Scientist: The target is ribosome-recycling factor from Alloscardovia omnicolens, at a site made of strands, loops and a short helical stretch.

The target sequence is: MATIVDQAREQMKKTVESTQENFAGIRTGRANPAFLNPIMVDYYGAPTPLKALATIGVPDARTLAVTPFDASQANVVEKAIRDSDLGVNPRRDGNVIHVTMPELTEERRKEYVKIARTKAEDGKIAVRNIRRKTKENIDAAIKDGDFGEDEGKRLLKDLEDATKKITDEIDTMLASKEKEILSV

The starting minibinder, 64 residues long, is: SEEEDEEYIKQLREAIKIVAEFVKQARKEGNEEKARRLRKHLRRLIRILLKRLRRRLRKKAERQ

Folding the sequences together gives this model.
Amino acid sequence: MATIVDQAREQMKKTVESTQENFAGIRTGRANPAFLNPIMVDYYGAPTPLKALATIGVPDARTLAVTPFDASQANVVEKAIRDSDLGVNPRRDGNVIHVTMPELTEERRKEYVKIARTKAEDGKIAVRNIRRKTKENIDAAIKDGDFGEDEGKRLLKDLEDATKKITDEIDTMLASKEKEILSV
Amino acid sequence: SEEEDEEYIKQLREAIKIVAEFVKQARKEGNEEKARRLRKHLRRLIRILLKRLRRRLRKKAERQ
Repeated sequence: MATIVDQAREQMKKTVESTQENFAGIRTGRANPAFLNPIMVDYYGAPTPLKALATIGVPDARTLAVTPFDASQANVVEKAIRDSDLGVNPRRDGNVIHVTMPELTEERRKEYVKIARTKAEDGKIAVRNIRRKTKENIDAAIKDGDFGEDEGKRLLKDLEDATKKITDEIDTMLASKEKEILSV
Repeated sequence: SEEEDEEYIKQLREAIKIVAEFVKQARKEGNEEKARRLRKHLRRLIRILLKRLRRRLRKKAERQ
């Protein structure tokens, strides 16, 4: 039977999952086609996702190979990559555009650590909001007589324990991501 | 390799889906020139896909 605290745990679990996805989005210099996902190419006046116009291969650990389906579009695709905010300088070899992943400089490393810390804090804020709302509901239910003082105390304790467990989990996830960033 | 070809076909199928949606949107906007150019690209993608699938089937038959 689901309690008020069980519902809060489920919401907190979803917050952890979202935080993990945000950390997975912080890439540390290994080539992945998803790195180019934000790129829109001006295709005859229409902003079109790069992946609608080209394949993206990974010929080695730090290089992406972008091959337009239509070779006449190679210049437009190369320009879109060069003009992007991704900090890369594409090099063309025939119909293939090579993109080398940026090396992590010390400045870039600090930037990625900041982003990770922000994402972790956002997750913990969401968890604290769930705790606050759940506590308000428990307190109201005690006041309305829906359950006794002892049961209310137990539920508040369970809520505090669930909150601590989840925030500790987020802190552990952050420490692991920071170690990854600092080791590349 | 076979893994590279599977990845290429996967990306090509995704590209076809995206372009087909963009054709629909251009037609809703009444932009016939944009729709025509996107449809031409869509036909190119489909042609490439069919060619790759026929080549894959031929290679599979030759190995048996």

How do they meet?

Colleague: Two binder helices lie against target residues between Tyr43 and Ile56, plus the loop bearing Phe69 and Asp70. Every structure and binding outcome here is computationally predicted, not measured.

Scientist: The starting design is the current lead. Imagine changing only A15V, where Ala15 in the first helix touches target Ala52 and Phe69. How would affinity compare?

Colleague: Predicted affinity is far lower, with no reliable bound arrangement. Valine's extra methyl groups probably crowd a tight fit.

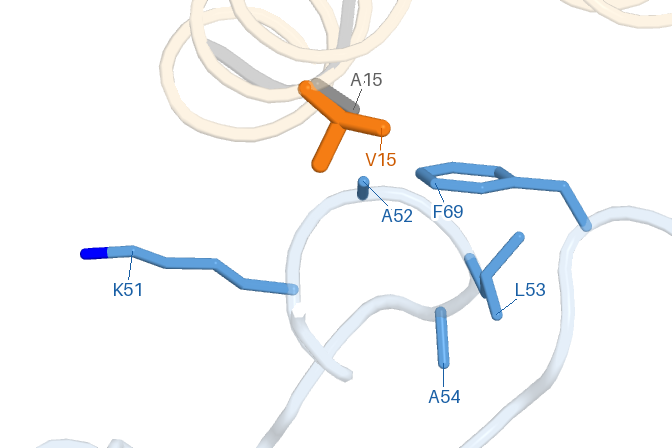
A15V overlaid on the lead's pose, with the old side chain gray, the new orange, and target residues, including Ala52 and Phe69, blue. The close-ups each come from a single predicted structure, whose polar contacts are dashed; the discussion ignores those that don't recur across predictions.

Scientist: Is binding gained or reduced with Q11R, E14R and L45M? Gln11 touches target Thr55 and hydrogen-bonds to the Ile56 backbone, Glu14 salt-bridges target Lys51, and Leu45, in the second helix, meets target Phe69.

Colleague: Greatly reduced in the prediction, and the mutant's placement is uncertain. Arginine at 14 may repel Lys51, but the edits' effects cannot be separated.

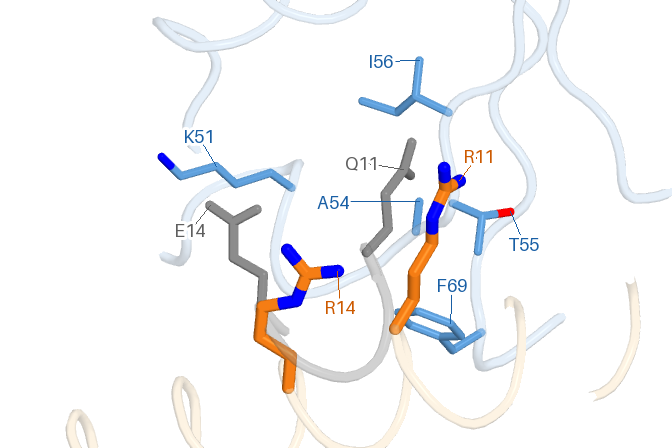
Q11R and E14R with target Lys51, Thr55 and Ile56.

Scientist: What's the effect of A15W, replacing the alanine against target Ala52 and Phe69?

Colleague: Negative, and strongly so as modelled. No convincing complex forms. Like valine, tryptophan probably needs more room than exists.

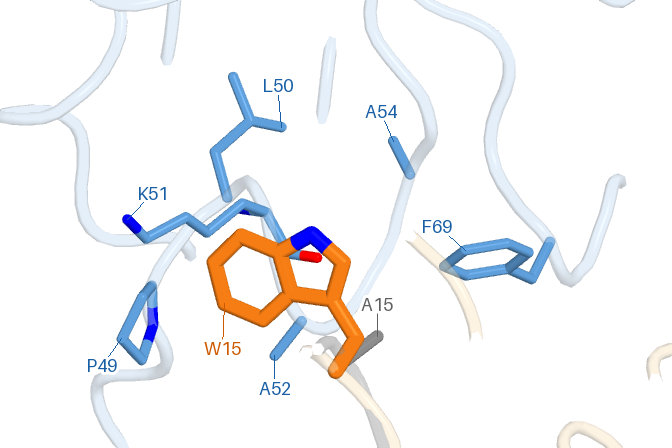
A15W overlaid on the lead's pose, near target Ala52 and Phe69.

Scientist: Would Q11I, A15W and R37I loosen the hold? Gln11 contacts target Thr55 and Ile56, Ala15 meets Ala52 and Phe69, and second-helix Arg37 rests on target Tyr44.

Colleague: Yes, the predicted hold loosens greatly, leaving no dependable contacts. A15W is damaging alone, so it may suffice to explain this.

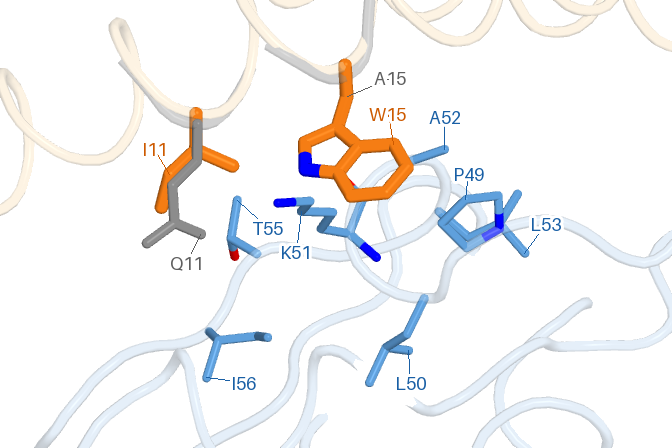
A15W and Q11I overlaid on the lead's pose, near target Ala52, Thr55 and Ile56.

Scientist: Is binding preserved, improved or reduced following Y8L? Tyr8, in the first helix, lies against target Thr55 and Phe69.

Colleague: Reduced, by prediction. Leucine keeps Thr55 but loses Phe69, although binder His41 gains a hydrogen bond to target Tyr43. The aromatic ring probably spans the two residues better.

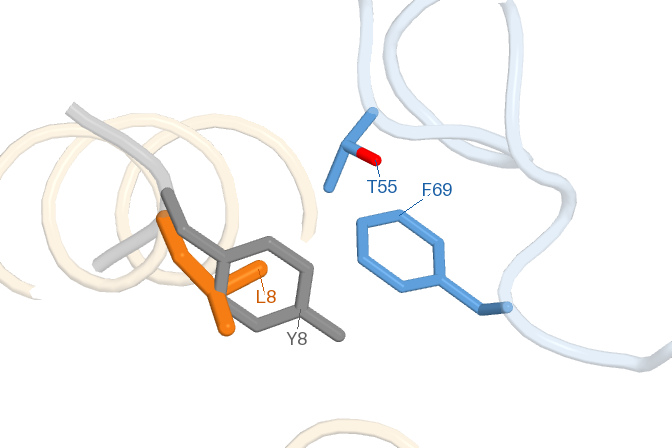
Y8L with target Thr55 and Phe69.

Scientist: Imagine a mutant with Y8W, L12I and A15I, at three first-helix positions touching target Phe69. How would affinity compare?

Colleague: Computed affinity is far lower, without a trustworthy pose. Crowding at 15 is again plausible, though all three edits could disturb the fit around Phe69.

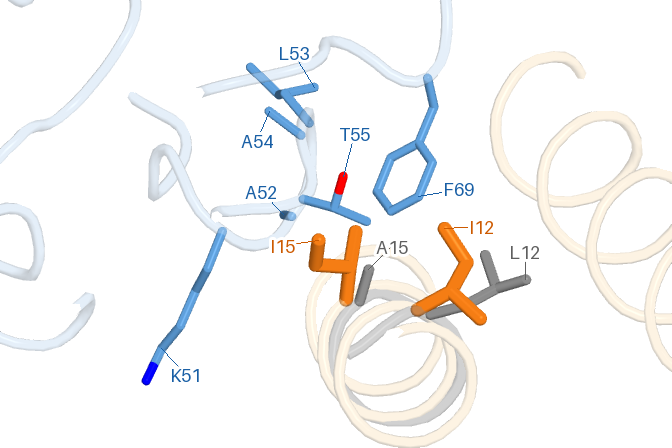
A15I and L12I overlaid on the lead's pose, near target Ala52 and Phe69.

Scientist: Is binding gained or reduced with L45Q, which replaces a leucine against target Phe69?

Colleague: Predicted binding is sharply reduced, with no clear docking. A polar amide probably suits that hydrophobic ring poorly.

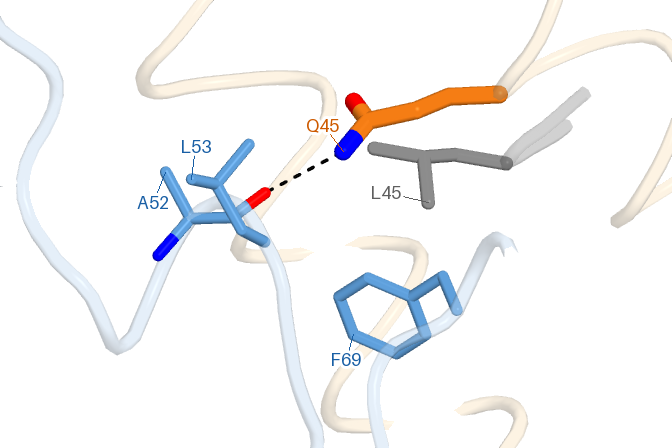
L45Q with target Ala52, Leu53 and Phe69.

Scientist: Leu12 also touches target Phe69. What's the effect of L12W?

Colleague: Strongly negative in the prediction, which cannot place the binder reliably. Tryptophan is hydrophobic too, so its bulk or shape is the likelier problem.

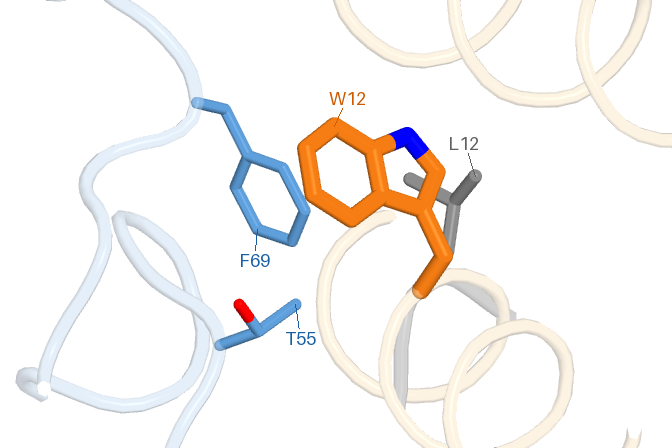
L12W overlaid on the lead's pose, near target Thr55 and Phe69.

Scientist: Would Y8H, R37I and I48V loosen the hold? Tyr8 touches target Thr55 and Phe69, Arg37 touches Tyr44, and second-helix Ile48 touches Phe69.

Colleague: Yes, the modelled hold is much looser. Ile37 reaches target Tyr43 and Tyr44, but His8 only grazes Thr55 and Gly57, Val48 has no stable contact, and binder Gln11 loses Thr55. Less packing around Phe69 probably matters.

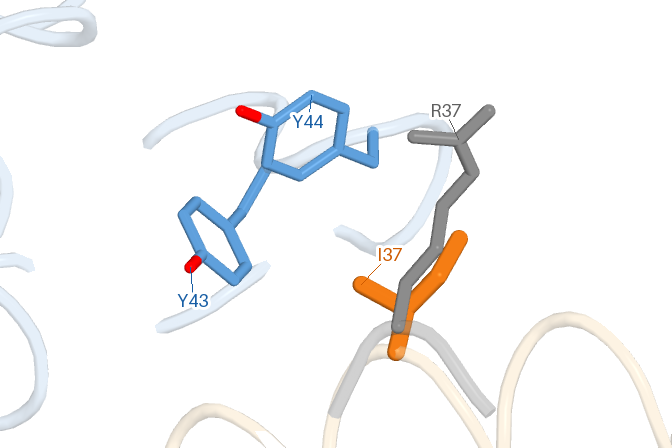
R37I with target Tyr43 and Tyr44.

Scientist: Is binding preserved following L12V, A15V and V19I? Leu12 and Ala15 meet target Phe69, while Val19, further along their helix, brushes target Ala52.

Colleague: It is predicted to fall steeply, with no credible pose. A15V does that alone, so this says little about the other edits.

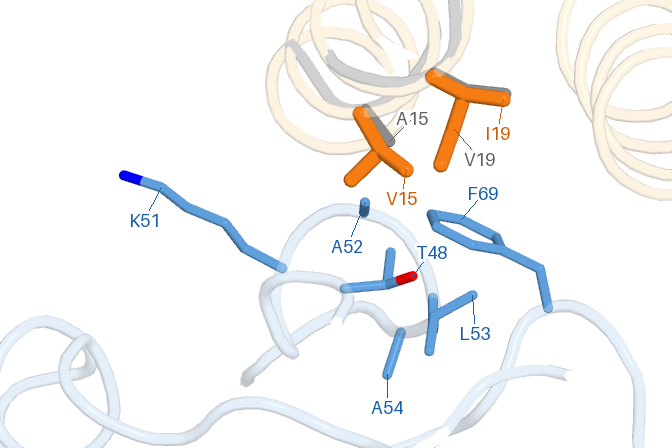
A15V and V19I overlaid on the lead's pose, near target Ala52 and Phe69.

Scientist: Imagine changing only E33R, where second-helix Glu33 makes no lasting target contact. How would affinity compare?

Colleague: Predicted affinity is higher, and this mutant becomes the current lead. Arg33 makes no lasting contact either, so the contacts don't explain the gain.

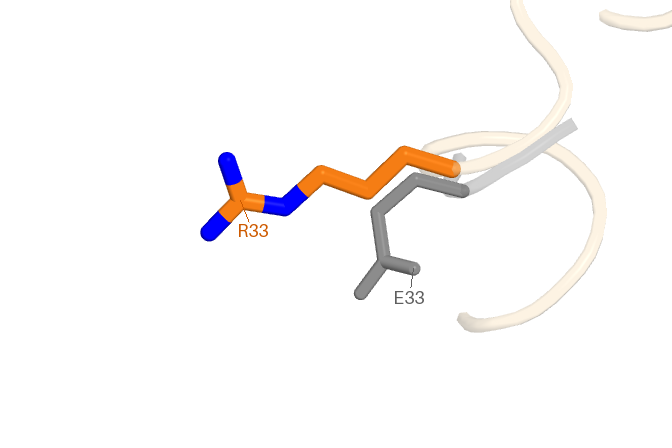
E33R, with no target residue close enough to draw.

Scientist: Is binding gained or reduced on adding R37I, R55Q and K60R? Arg37 rests on target Tyr44, while Arg55 and Lys60, later in that helix, have no regular target partners.

Colleague: Gained, as computed, and all three join the current lead. Ile37 contacts target Tyr43 and Tyr44, while Gln55 and Arg60 stay unengaged. Binder Arg33 now hydrogen-bonds to the Tyr44 backbone and His41 to Tyr43, though binder Leu38 loses Tyr43. Hydrophobic packing on the tyrosines may help, but R37I is not isolated.

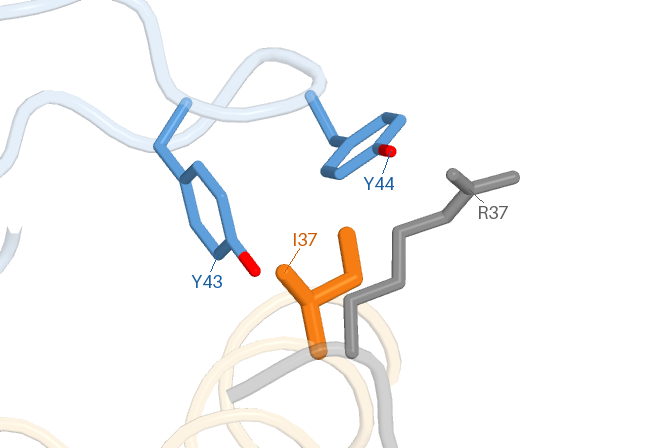
R37I beside target Tyr43 and Tyr44.

Scientist: What's the effect of I18T, V19T and I37V? First-helix Ile18 touches target Pro49, Lys51 and Ala52, Val19 brushes Ala52, and Ile37 meets both tyrosines.

Colleague: Roughly neutral in the prediction, so the current lead stays. Thr18 loses Lys51, Thr19 still brushes Ala52, and Val37 loses Tyr44, while binder Phe22 gains target Met40. The smaller branched side chains may retain enough packing.

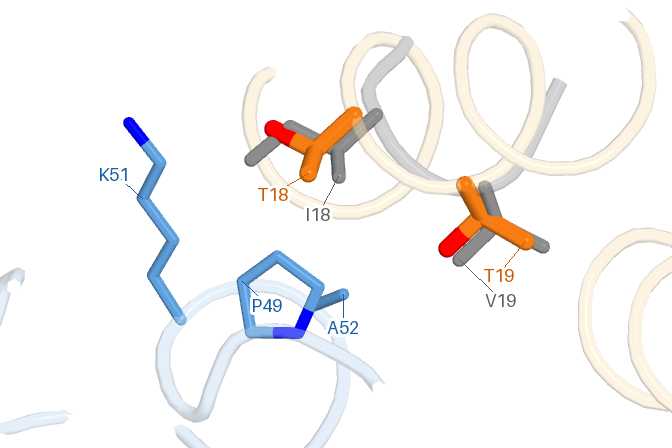
I18T and V19T with target Pro49, Lys51 and Ala52.

Scientist: Would Y8M, I37H and H41M loosen the hold? Tyr8 meets target Thr55 and Phe69, and Ile37 the tyrosines. Second-helix His41 touches target Tyr43 and Leu53, hydrogen-bonding to Tyr43 and the Ala52 backbone.

Colleague: Yes, the expected hold is far weaker, and the pose is uncertain. Methionine cannot replace histidine's hydrogen bonds, a plausible cause, though the other edits may contribute.

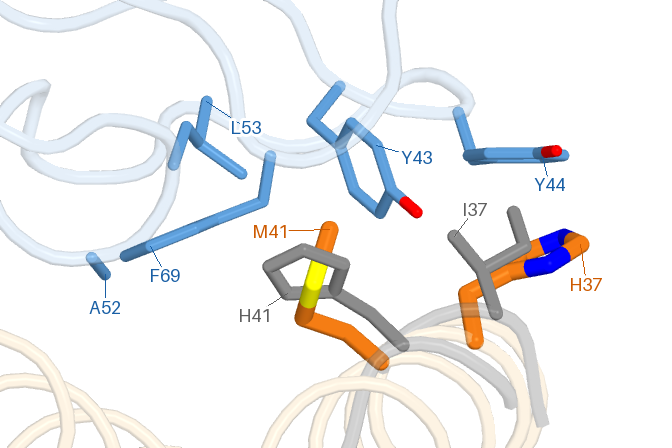
H41M and I37H with target Tyr43, Tyr44, Ala52 and Leu53.

Scientist: Is binding preserved, improved or reduced following K34H? Second-helix Lys34 leans on target Ala46.

Colleague: Predicted binding is preserved, and the current lead stays. His34 keeps Ala46 and hydrogen-bonds to the target's Gly45 backbone, perhaps merely replacing a bond to water.

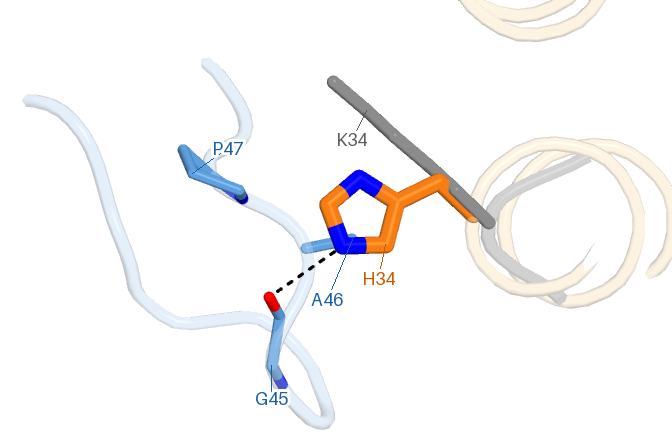
K34H with target Gly45, Ala46 and Pro47.

Scientist: Imagine K34H together with L38W and R44F, all in the second helix. Lys34 touches target Ala46, Leu38 grazes target Thr48, and Arg44 salt-bridges target Asp70. How would affinity compare?

Colleague: Predicted affinity is higher, making this the current lead. His34, Ile37 and Trp38 all touch Ala46, and Trp38 hydrogen-bonds to Thr48. Phe44 gives up the salt bridge and lies against target Phe69 and Asp70, while binder Ile18 loses Pro49 and Lys51. Since K34H alone is neutral, added aromatic packing at 38, 44 or both probably helps.

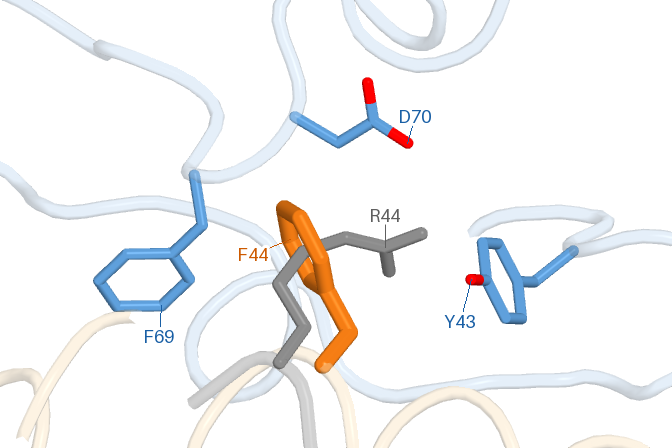
R44F with target Tyr43, Phe69 and Asp70.

Scientist: Which design is best overall?

Colleague: That one, carrying E33R, K34H, R37I, L38W, R44F, R55Q and K60R. It is predicted to bind far better than the start, with a confidently modelled interface.

Its sequence is: SEEEDEEYIKQLREAIKIVAEFVKQARKEGNERHARIWRKHLRFLIRILLKRLRQRLRKRAERQ

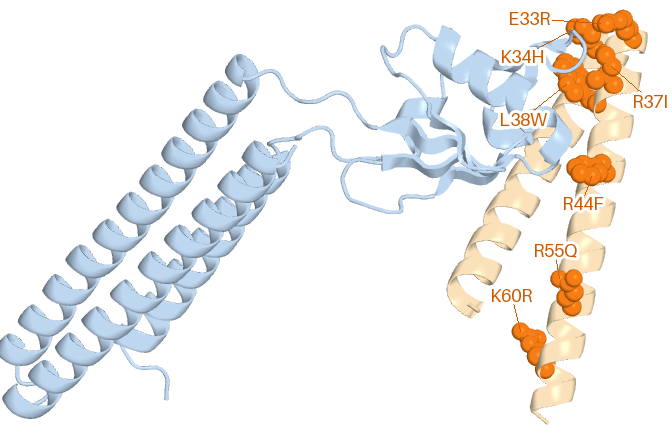
The whole final complex, with the target pale blue, the binder pale orange, and side chains differing from the start as orange spheres.

Scientist: What does this target want from a binder?

Colleague: The predictions favor a close hydrophobic fit around target Phe69, supplied by binder Tyr8, Leu12, Ala15, Phe44 and Leu45. Along target Tyr43 to Thr48, they favor a branched hydrophobic residue at 37 with tryptophan at 38, although the evidence for 37, 38 and 44 comes from combined edits.

The favored design also has polar links from binder Gln11, Arg33 and His41 to the target backbone, and from Glu14 to target Lys51. Binder positions 18, 19 and 34 appear more tolerant. The predictions argue against enlarging Ala15, putting tryptophan at 12 or glutamine at 45, and trading Tyr8's ring for leucine.